The target is a methyltransferase domain-containing protein from Caldiarchaeum subterraneum.

Target sequence: MNVADLLAKTGLVGRVLFVGQAEQASSLAEKLGLREVYVADTNHEALERKAKSDGGVKVLPVYTRVIERFVDLPSSSLDAVVSFYALEKALNKRAFMTEARRVLRAGGKLVIACKLKTFLRKKGLGKKDLKKLLEVDGFTVESKNLSWDEAFIVLVKSGSQQGG

Starting minibinder sequence: QKNSSESSKSMQEARKLMKKKFEKLMKKGDPEELIKLLKEFKDFIKDFKELTGEPEQVKQLEKLYREFKKKVEEKLKQ

Backbone model:
């Protein structure tokens, strides 16, 4: 599974927040054609290094102690949230989904790239947990790309789709 | 449709990792651990089937399971 290619195919634009793995955020943002991205990471040292050493994509740091709450981000302020191998480490995965929904505008997208637990490897997101996360109110699944050990899923925040 | 390249590469990786794990356990000669791993593999396939809805990957995993189950059964008869 080539996550960078899948991300590029999403065509995400506007105000995009990457959660986790600050070192990879700027290269992934380049694949999207973005000139700036918000990045949230609990590793503040890595985040500070990336914000200072920007070579082409401006990194707008979002300092947080947990990924389940982005205190400095207003509701409905983002076009997309990308969880890049961060959800596996979240203390409260449902709370993460709720906070992602809060910061997204109606019609905004949540992208989840994660490793899955397998019979050969105990690290990763459980398939039962993933199934529950895909059923969280306020999101609909736009696309689902699964392999035996990895997932790339695009969700859309439902809400103001009443015009049709 | 697009399953031949991406799916085949993913299954090749699964086969490689599984071969390494089963060969290691077979050398140790611990039949309880081999049987446990086969059960975990079977349960994993069930969970993956319920999640994915993609029958080709499930079919490939079931084939791999049968191959390694046969190898374990042959080893345990020795």
């Amino acid at each position: 599974m080539n996550v960078a290619d899948l991300l590029a195919k999403t065509g995400l634009v506007g105000r995009v927040l990457f959660v986790g793995q600050a070192e990879q955020a700027s290269s992934l943002a380049e694949k999207l054609g973005l000139r700036e991205v918000y990045v949230a990471d609990t590793n503040h040292e890595a985040l500070e290094r990336k914000a200072k050493s920007d070579g082409g994509v401006k990194v707008l740091p979002v300092y947080t102690r947990v990924i389940e709450r982005f205190v400095d981000l207003p509701s409905s302020s983002l076009d997309a949230v990308v969880s890049f191998y961060a959800l596996e480490k979240a203390l409260n995965k449902r709370a993460f989904m709720t906070e992602a929904r809060r910061v997204l505008r109606a019609g905004g997208k949540l992208v989840i790239a994660c490793k899955l637990k397998t019979f050969l490897r105990k690290k990763g997101l459980g398939k039962k947990d993933l199934k529950k996360l895909l059923e969280v109110d306020g999101f609909t699944v736009e696309s689902k790309n699964l392999s035996w050990d990895e997932a790339f899923i695009v969700l859309v925040k439902s809400g103001s789709q009443q015009g049709g | 449709q697009k399953n031949s390249s991406e799916s085949s590469k993913s299954m090749q990786e699964a086969r490689k990792l599984m071969k390494k794990k089963f060969e290691k356990l077979m050398k140790k000669g611990d039949p309880e651990e081999l049987i446990k791993l086969l059960k975990e593999f079977k349960d994993f396939i069930k969970d993956f089937k319920e999640l994915t809805g993609e029958p080709e990957q499930v079919k490939q995993l079931e084939k791999l399971y049968r191959e390694f189950k046969k190898k374990v059964e042959e080893k345990l008869k020795q």

All structures and binding outcomes described here are computed predictions, with no measurements behind them.

The first substitution in the binder, F44->Y in helix 2, is predicted to favor complex formation. The original phenylalanine lies against target residues T118, F119, K127 and W148. Tyrosine keeps all but the K127 contact and adds a hydrogen bond to the W148 backbone, which suggests that its hydroxyl finds a polar partner within this aromatic patch. Nearby contacts rearrange, and binder D47 gains a salt bridge to target K127. Y44 is carried forward.

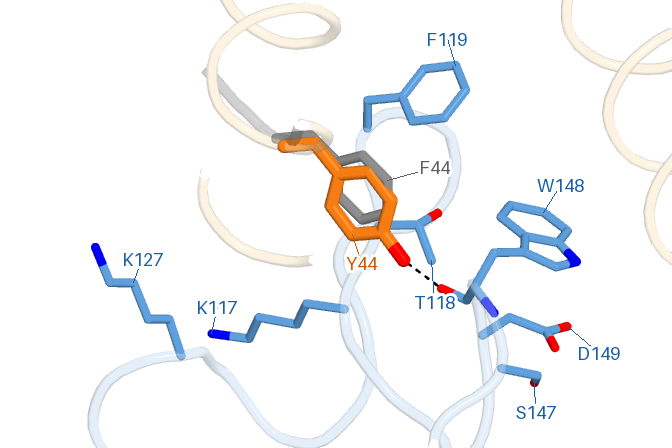
F44->Y beside target T118, F119, K127 and W148, with the old side chain in gray, the new one in orange and target residues in blue. Throughout, dashed lines are the polar contacts of just the one model drawn; the text counts only contacts that most of the models share.

The double mutant F41->H, Y44->L is expected to bind the target far less tightly than the best design so far. Both helix 2 rings previously touch target F119, and the mutant has no reliable bound position. A more polar residue at 41 or the loss of the tyrosine hydrogen bond could be responsible, but the effects cannot be separated.

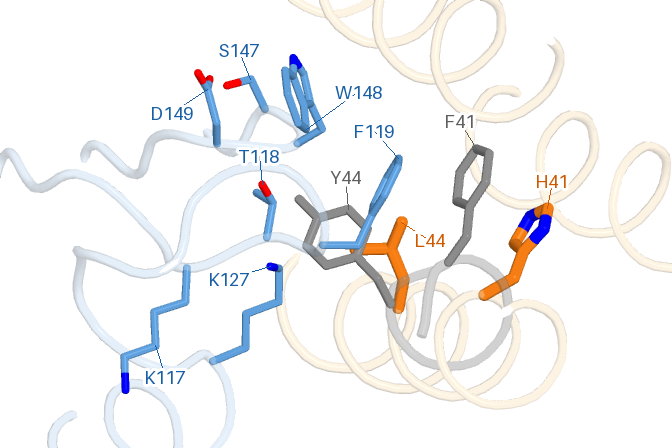
Y44->L and F41->H, shown with target T118, F119, K127 and W148.

Modeled next is F41->Q with F48->Y, both in helix 2, and the pair appears to impair binding severely. Q41 still reaches target F119, though without an aromatic face to offer it. Y48 retains target S147 and W148 but leaves L146, and binder L51 loses its backbone hydrogen bond to target K144. Neither substitution can be blamed individually.

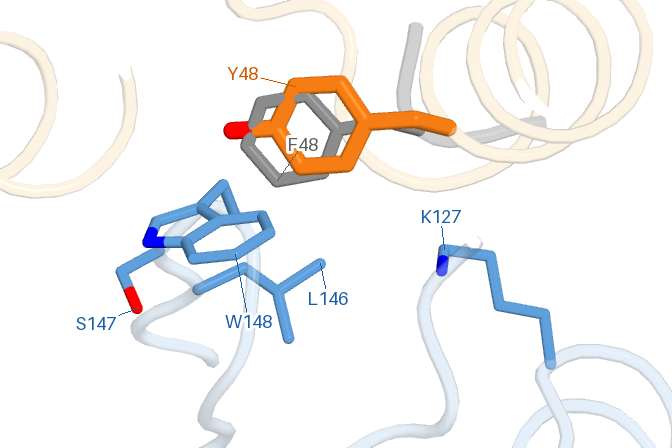
F48->Y, shown with target K127, L146, S147 and W148.

With A14->Y in place, the target is predicted to be engaged far worse than by the best design so far. This helix 1 alanine sits directly against target W148, and the mutant cannot be placed with confidence. There is probably room here for a methyl group but not for a phenol ring.

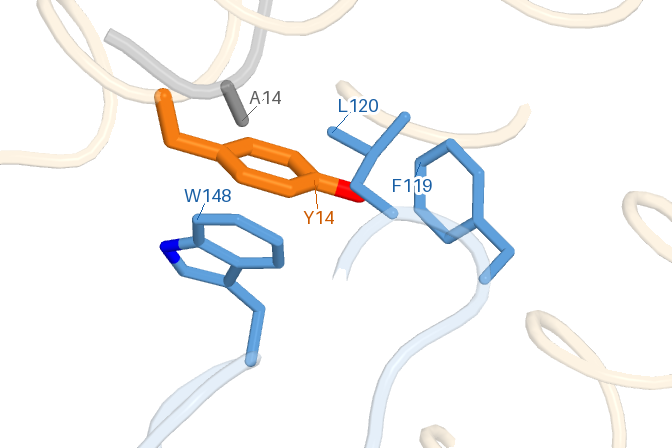
The A14->Y mutant laid onto the earlier design's pose, with target F119, L120 and W148.

Relative to the best design so far, S10->M with E54->I sharply lowers predicted affinity. Binder S10, in helix 1, hydrogen-bonds to target W148, whereas the loop residue E54 only grazes target L146. Methionine lacks the serine hydroxyl, which may matter, but the mutant's placement is too uncertain for contacts to identify the cause.

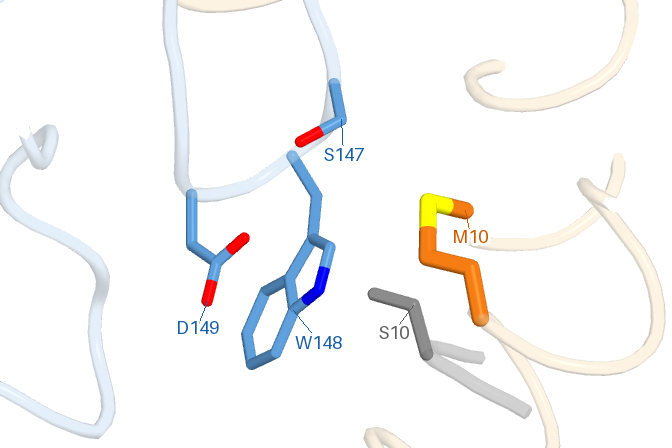
S10->M, shown with target S147, W148 and D149.

With F48->H, the binder is expected to grip the target about as well as the best design so far. Histidine keeps target L146 and exchanges S147 and W148 for K127. The binder loses its S10 hydrogen bond and D47 salt bridge, while its L51 and Q57 regain contacts with target L146. These changes plausibly offset one another, and F48 is retained.

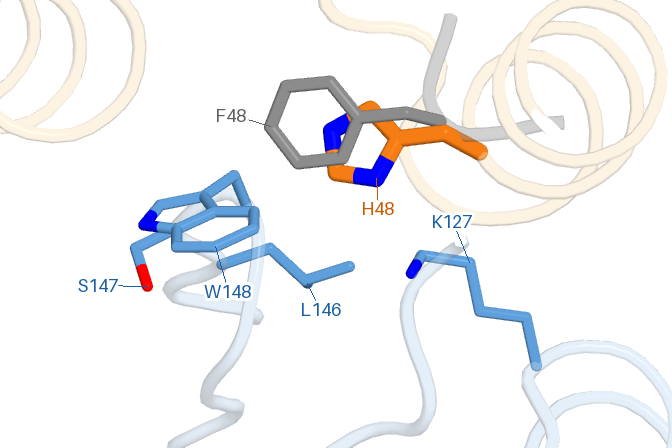
F48->H, shown with target K127, L146, S147 and W148.

At the same position, F48->M is predicted to disfavor complex formation. Methionine touches only target L146, giving up S147 and W148. Histidine also gives these up, but here no new contacts compensate, so a flexible chain may fill this site less effectively than a flat ring.

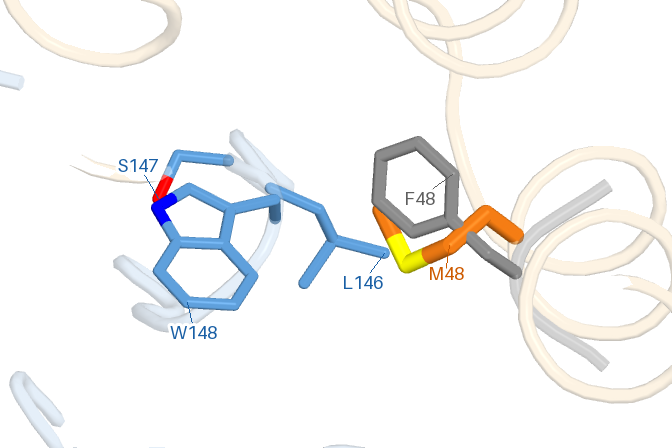
F48->M, shown with target L146, S147 and W148.

Taken alone, the D47->T mutant is predicted to bind less tightly than the best design so far. Threonine in this helix 2 position still rests against target K127 but cannot form the aspartate's salt bridge. Binder F48 also parts from target L146, and binder L51 loses its hydrogen bond to target K144, so the cost may extend beyond the missing charge.

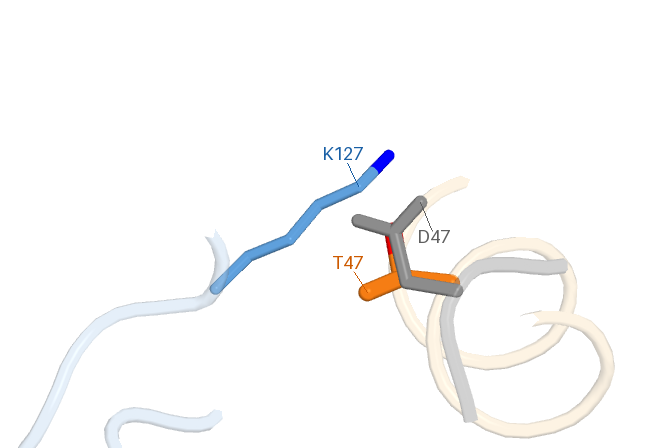
D47->T, shown with target K127.

Modeled next is a reversal of that charge, D47->K, which appears to impair binding. The lysine makes only glancing contact with target K127, as expected of like charges. Together, the two substitutions at position 47 suggest that K127 is well served by an acidic partner.

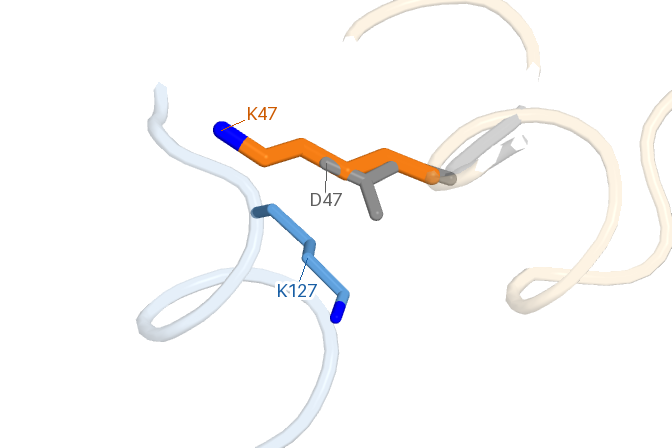
D47->K, shown with target K127.

With G53->D in place, the target is engaged in the model about as well as by the best design so far. The loop glycine scarcely reaches target L146, whereas aspartate forms a salt bridge with target K144. Binder Q57 gains a hydrogen bond to the L146 backbone as binder F48 loses its packing there. The new ion pair brings no clear net benefit, and the substitution is not kept.

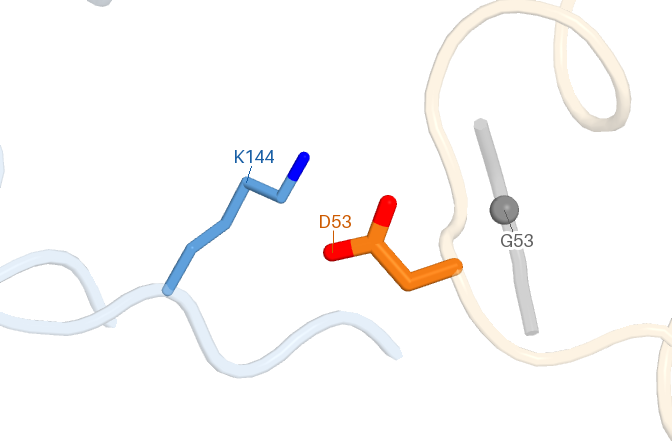
G53->D beside target K144, with the old binder laid onto the new pose.

With the best design so far as the baseline, E40->Y plus Y44->T greatly lowers computed affinity. Binder position 40, in helix 2, trades a salt bridge with target K122 for packing against F119. T44 touches target K127 and W148 but lacks the tyrosine's backbone hydrogen bond and its contacts with T118 and F119. The binder's D47 salt bridge and S10 hydrogen bond also disappear, and the new packing apparently cannot replace these polar interactions.

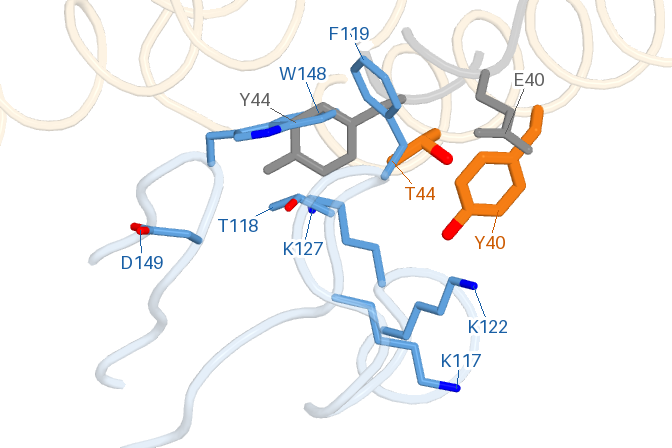
Y44->T and E40->Y, shown with target T118, F119, K122, K127 and W148.

Y44->D is expected to favor complex formation. Aspartate gives up the ring's contacts with target T118 and F119, but it touches and hydrogen-bonds to W148 and takes over the K127 salt bridge from binder D47. The binder also shifts, bringing its helix 1 residues E6, S7 and S10 to target L6, the L146 backbone and M1, respectively. The gain may reflect both the local polar interactions and this repositioning. D44 is carried forward.

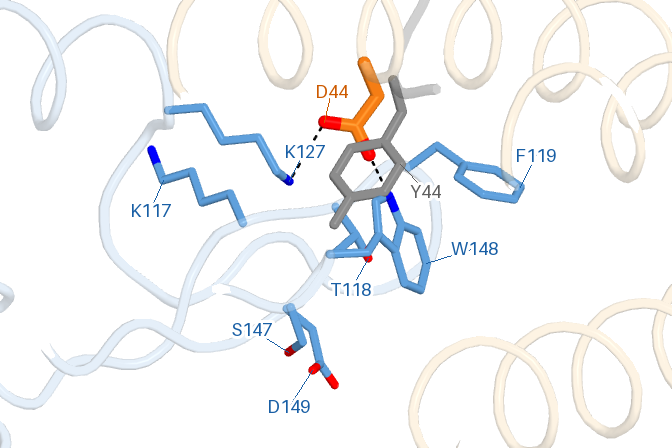
Y44->D, shown with target T118, F119, K127 and W148.

The mutant carrying K2->R and T52->Q is predicted to bind about as tightly as the best design so far. Both binder positions lie in loops, and position 2 makes no lasting target contact with either side chain. Q52 hydrogen-bonds to target K144, which threonine only brushes, and binder Q57 bonds to the target W148 backbone. However, the recently acquired helix 1 contacts are lost, perhaps canceling these gains. Neither substitution is kept.

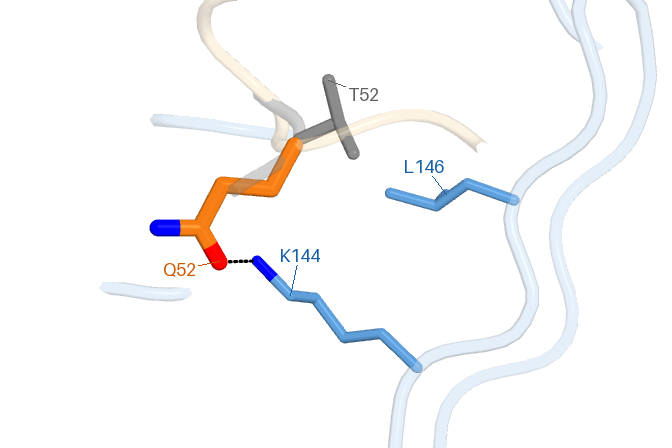
T52->Q, shown with target K144 and L146.

What is modeled next is E13->S in helix 1, and it appears to leave binding essentially unaffected. Glutamate hydrogen-bonds to the backbone of target M1, while serine has no persistent partner. This bond to the target's chain end therefore seems dispensable, although E13 stays in the design.

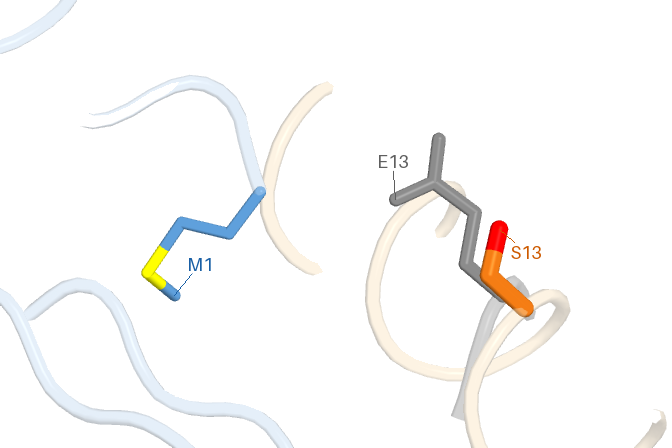
E13->S, shown with target M1.

With D44->E and L51->M in place, the target is predicted to be engaged worse than by the best design so far. The longer E44 keeps the salt bridge to target K127 but leaves W148 for T118 and the F119 backbone. M51, at the end of helix 2, loses the leucine's contact with target K131 and its backbone hydrogen bond to K144. Binder E6, S7 and S10 lose contacts too, and either substitution could underlie the decline.

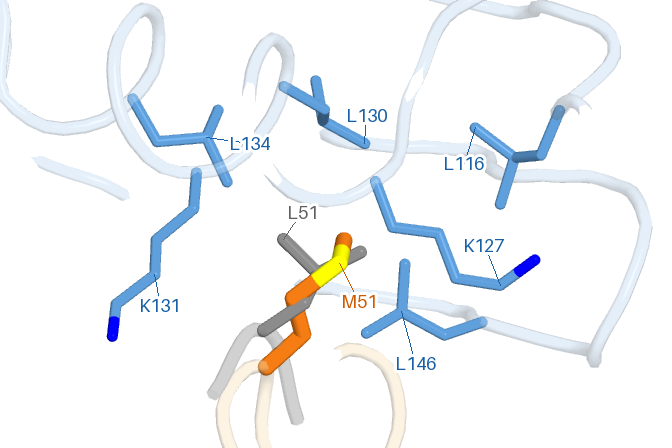
L51->M, shown with target K127, L130, K131 and L146.

With F48->Y and G53->D, the binder is expected to grip the target better than the best design so far. Y48 keeps target K127 and W148 while releasing S147, and D53 forms a salt bridge to target K144 where glycine has no stable contact. Target M1 gains a contact with binder E6 and loses its bond to binder E13. Both substitutions appear in earlier mutants that bring no improvement, but neither is tested alone alongside D44, so the credit belongs to the pair in this setting. Both are kept.

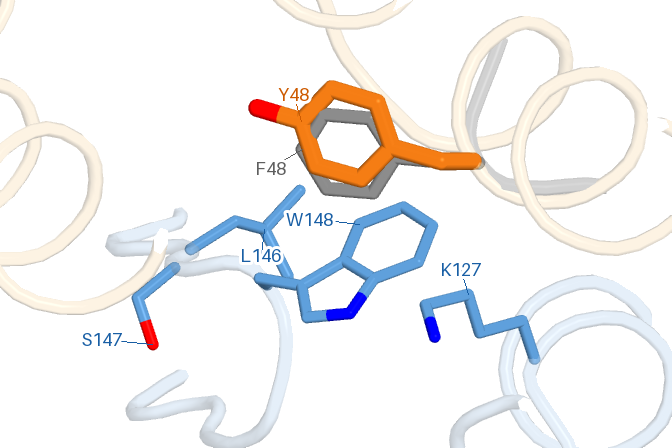
F48->Y, drawn with target K127, L146, S147 and W148.

The best design overall carries F44->D, F48->Y and G53->D. It is predicted to bind far better than the starting design, and its interface is modeled with confidence.

Final sequence: QKNSSESSKSMQEARKLMKKKFEKLMKKGDPEELIKLLKEFKDDIKDYKELTDEPEQVKQLEKLYREFKKKVEEKLKQ

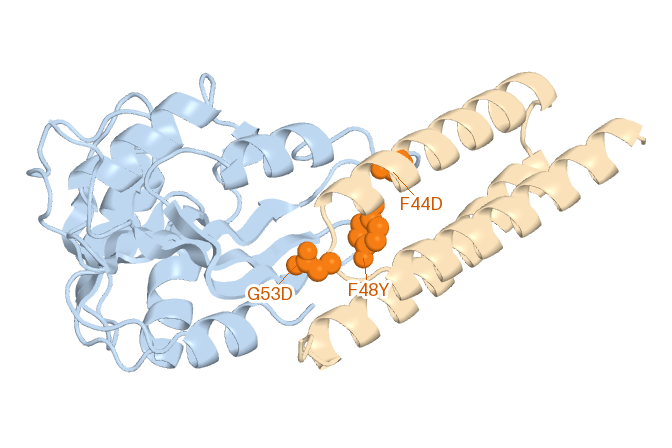
The final complex, with the target in pale blue, the binder in pale orange and the side chains that differ from the start as orange spheres.

The predictions favor a binder that surrounds target W148 and covers the F119 and L120 loop with largely nonpolar side chains. In the final model, binder M11, A14, M18, F41, I45, Y48 and L61 gather around W148, with M18 and F41 also reaching F119. Position 14 appears to need a small residue, and position 48 a ring. Leucine at 51 lies against target K127, L130, K131 and L146 and makes a backbone hydrogen bond to K144. F41 and L51 seem worth preserving, although each is replaced only in double mutants.

Around this core, the predictions favor acidic side chains facing the target's lysines: binder E40 at K122, D44 at K127 and D53 at K144. Position 44 does best with a short carboxylate that reaches K127 while staying against W148, though its hydrogen bond moves to the target F119 backbone in the final model. The changes to avoid are bulk at 14, methionine at 48, and removal or reversal of the charge paired with target K127. An added peripheral hydrogen bond or salt bridge does not by itself ensure better predicted binding, since contacts elsewhere can be lost as it forms.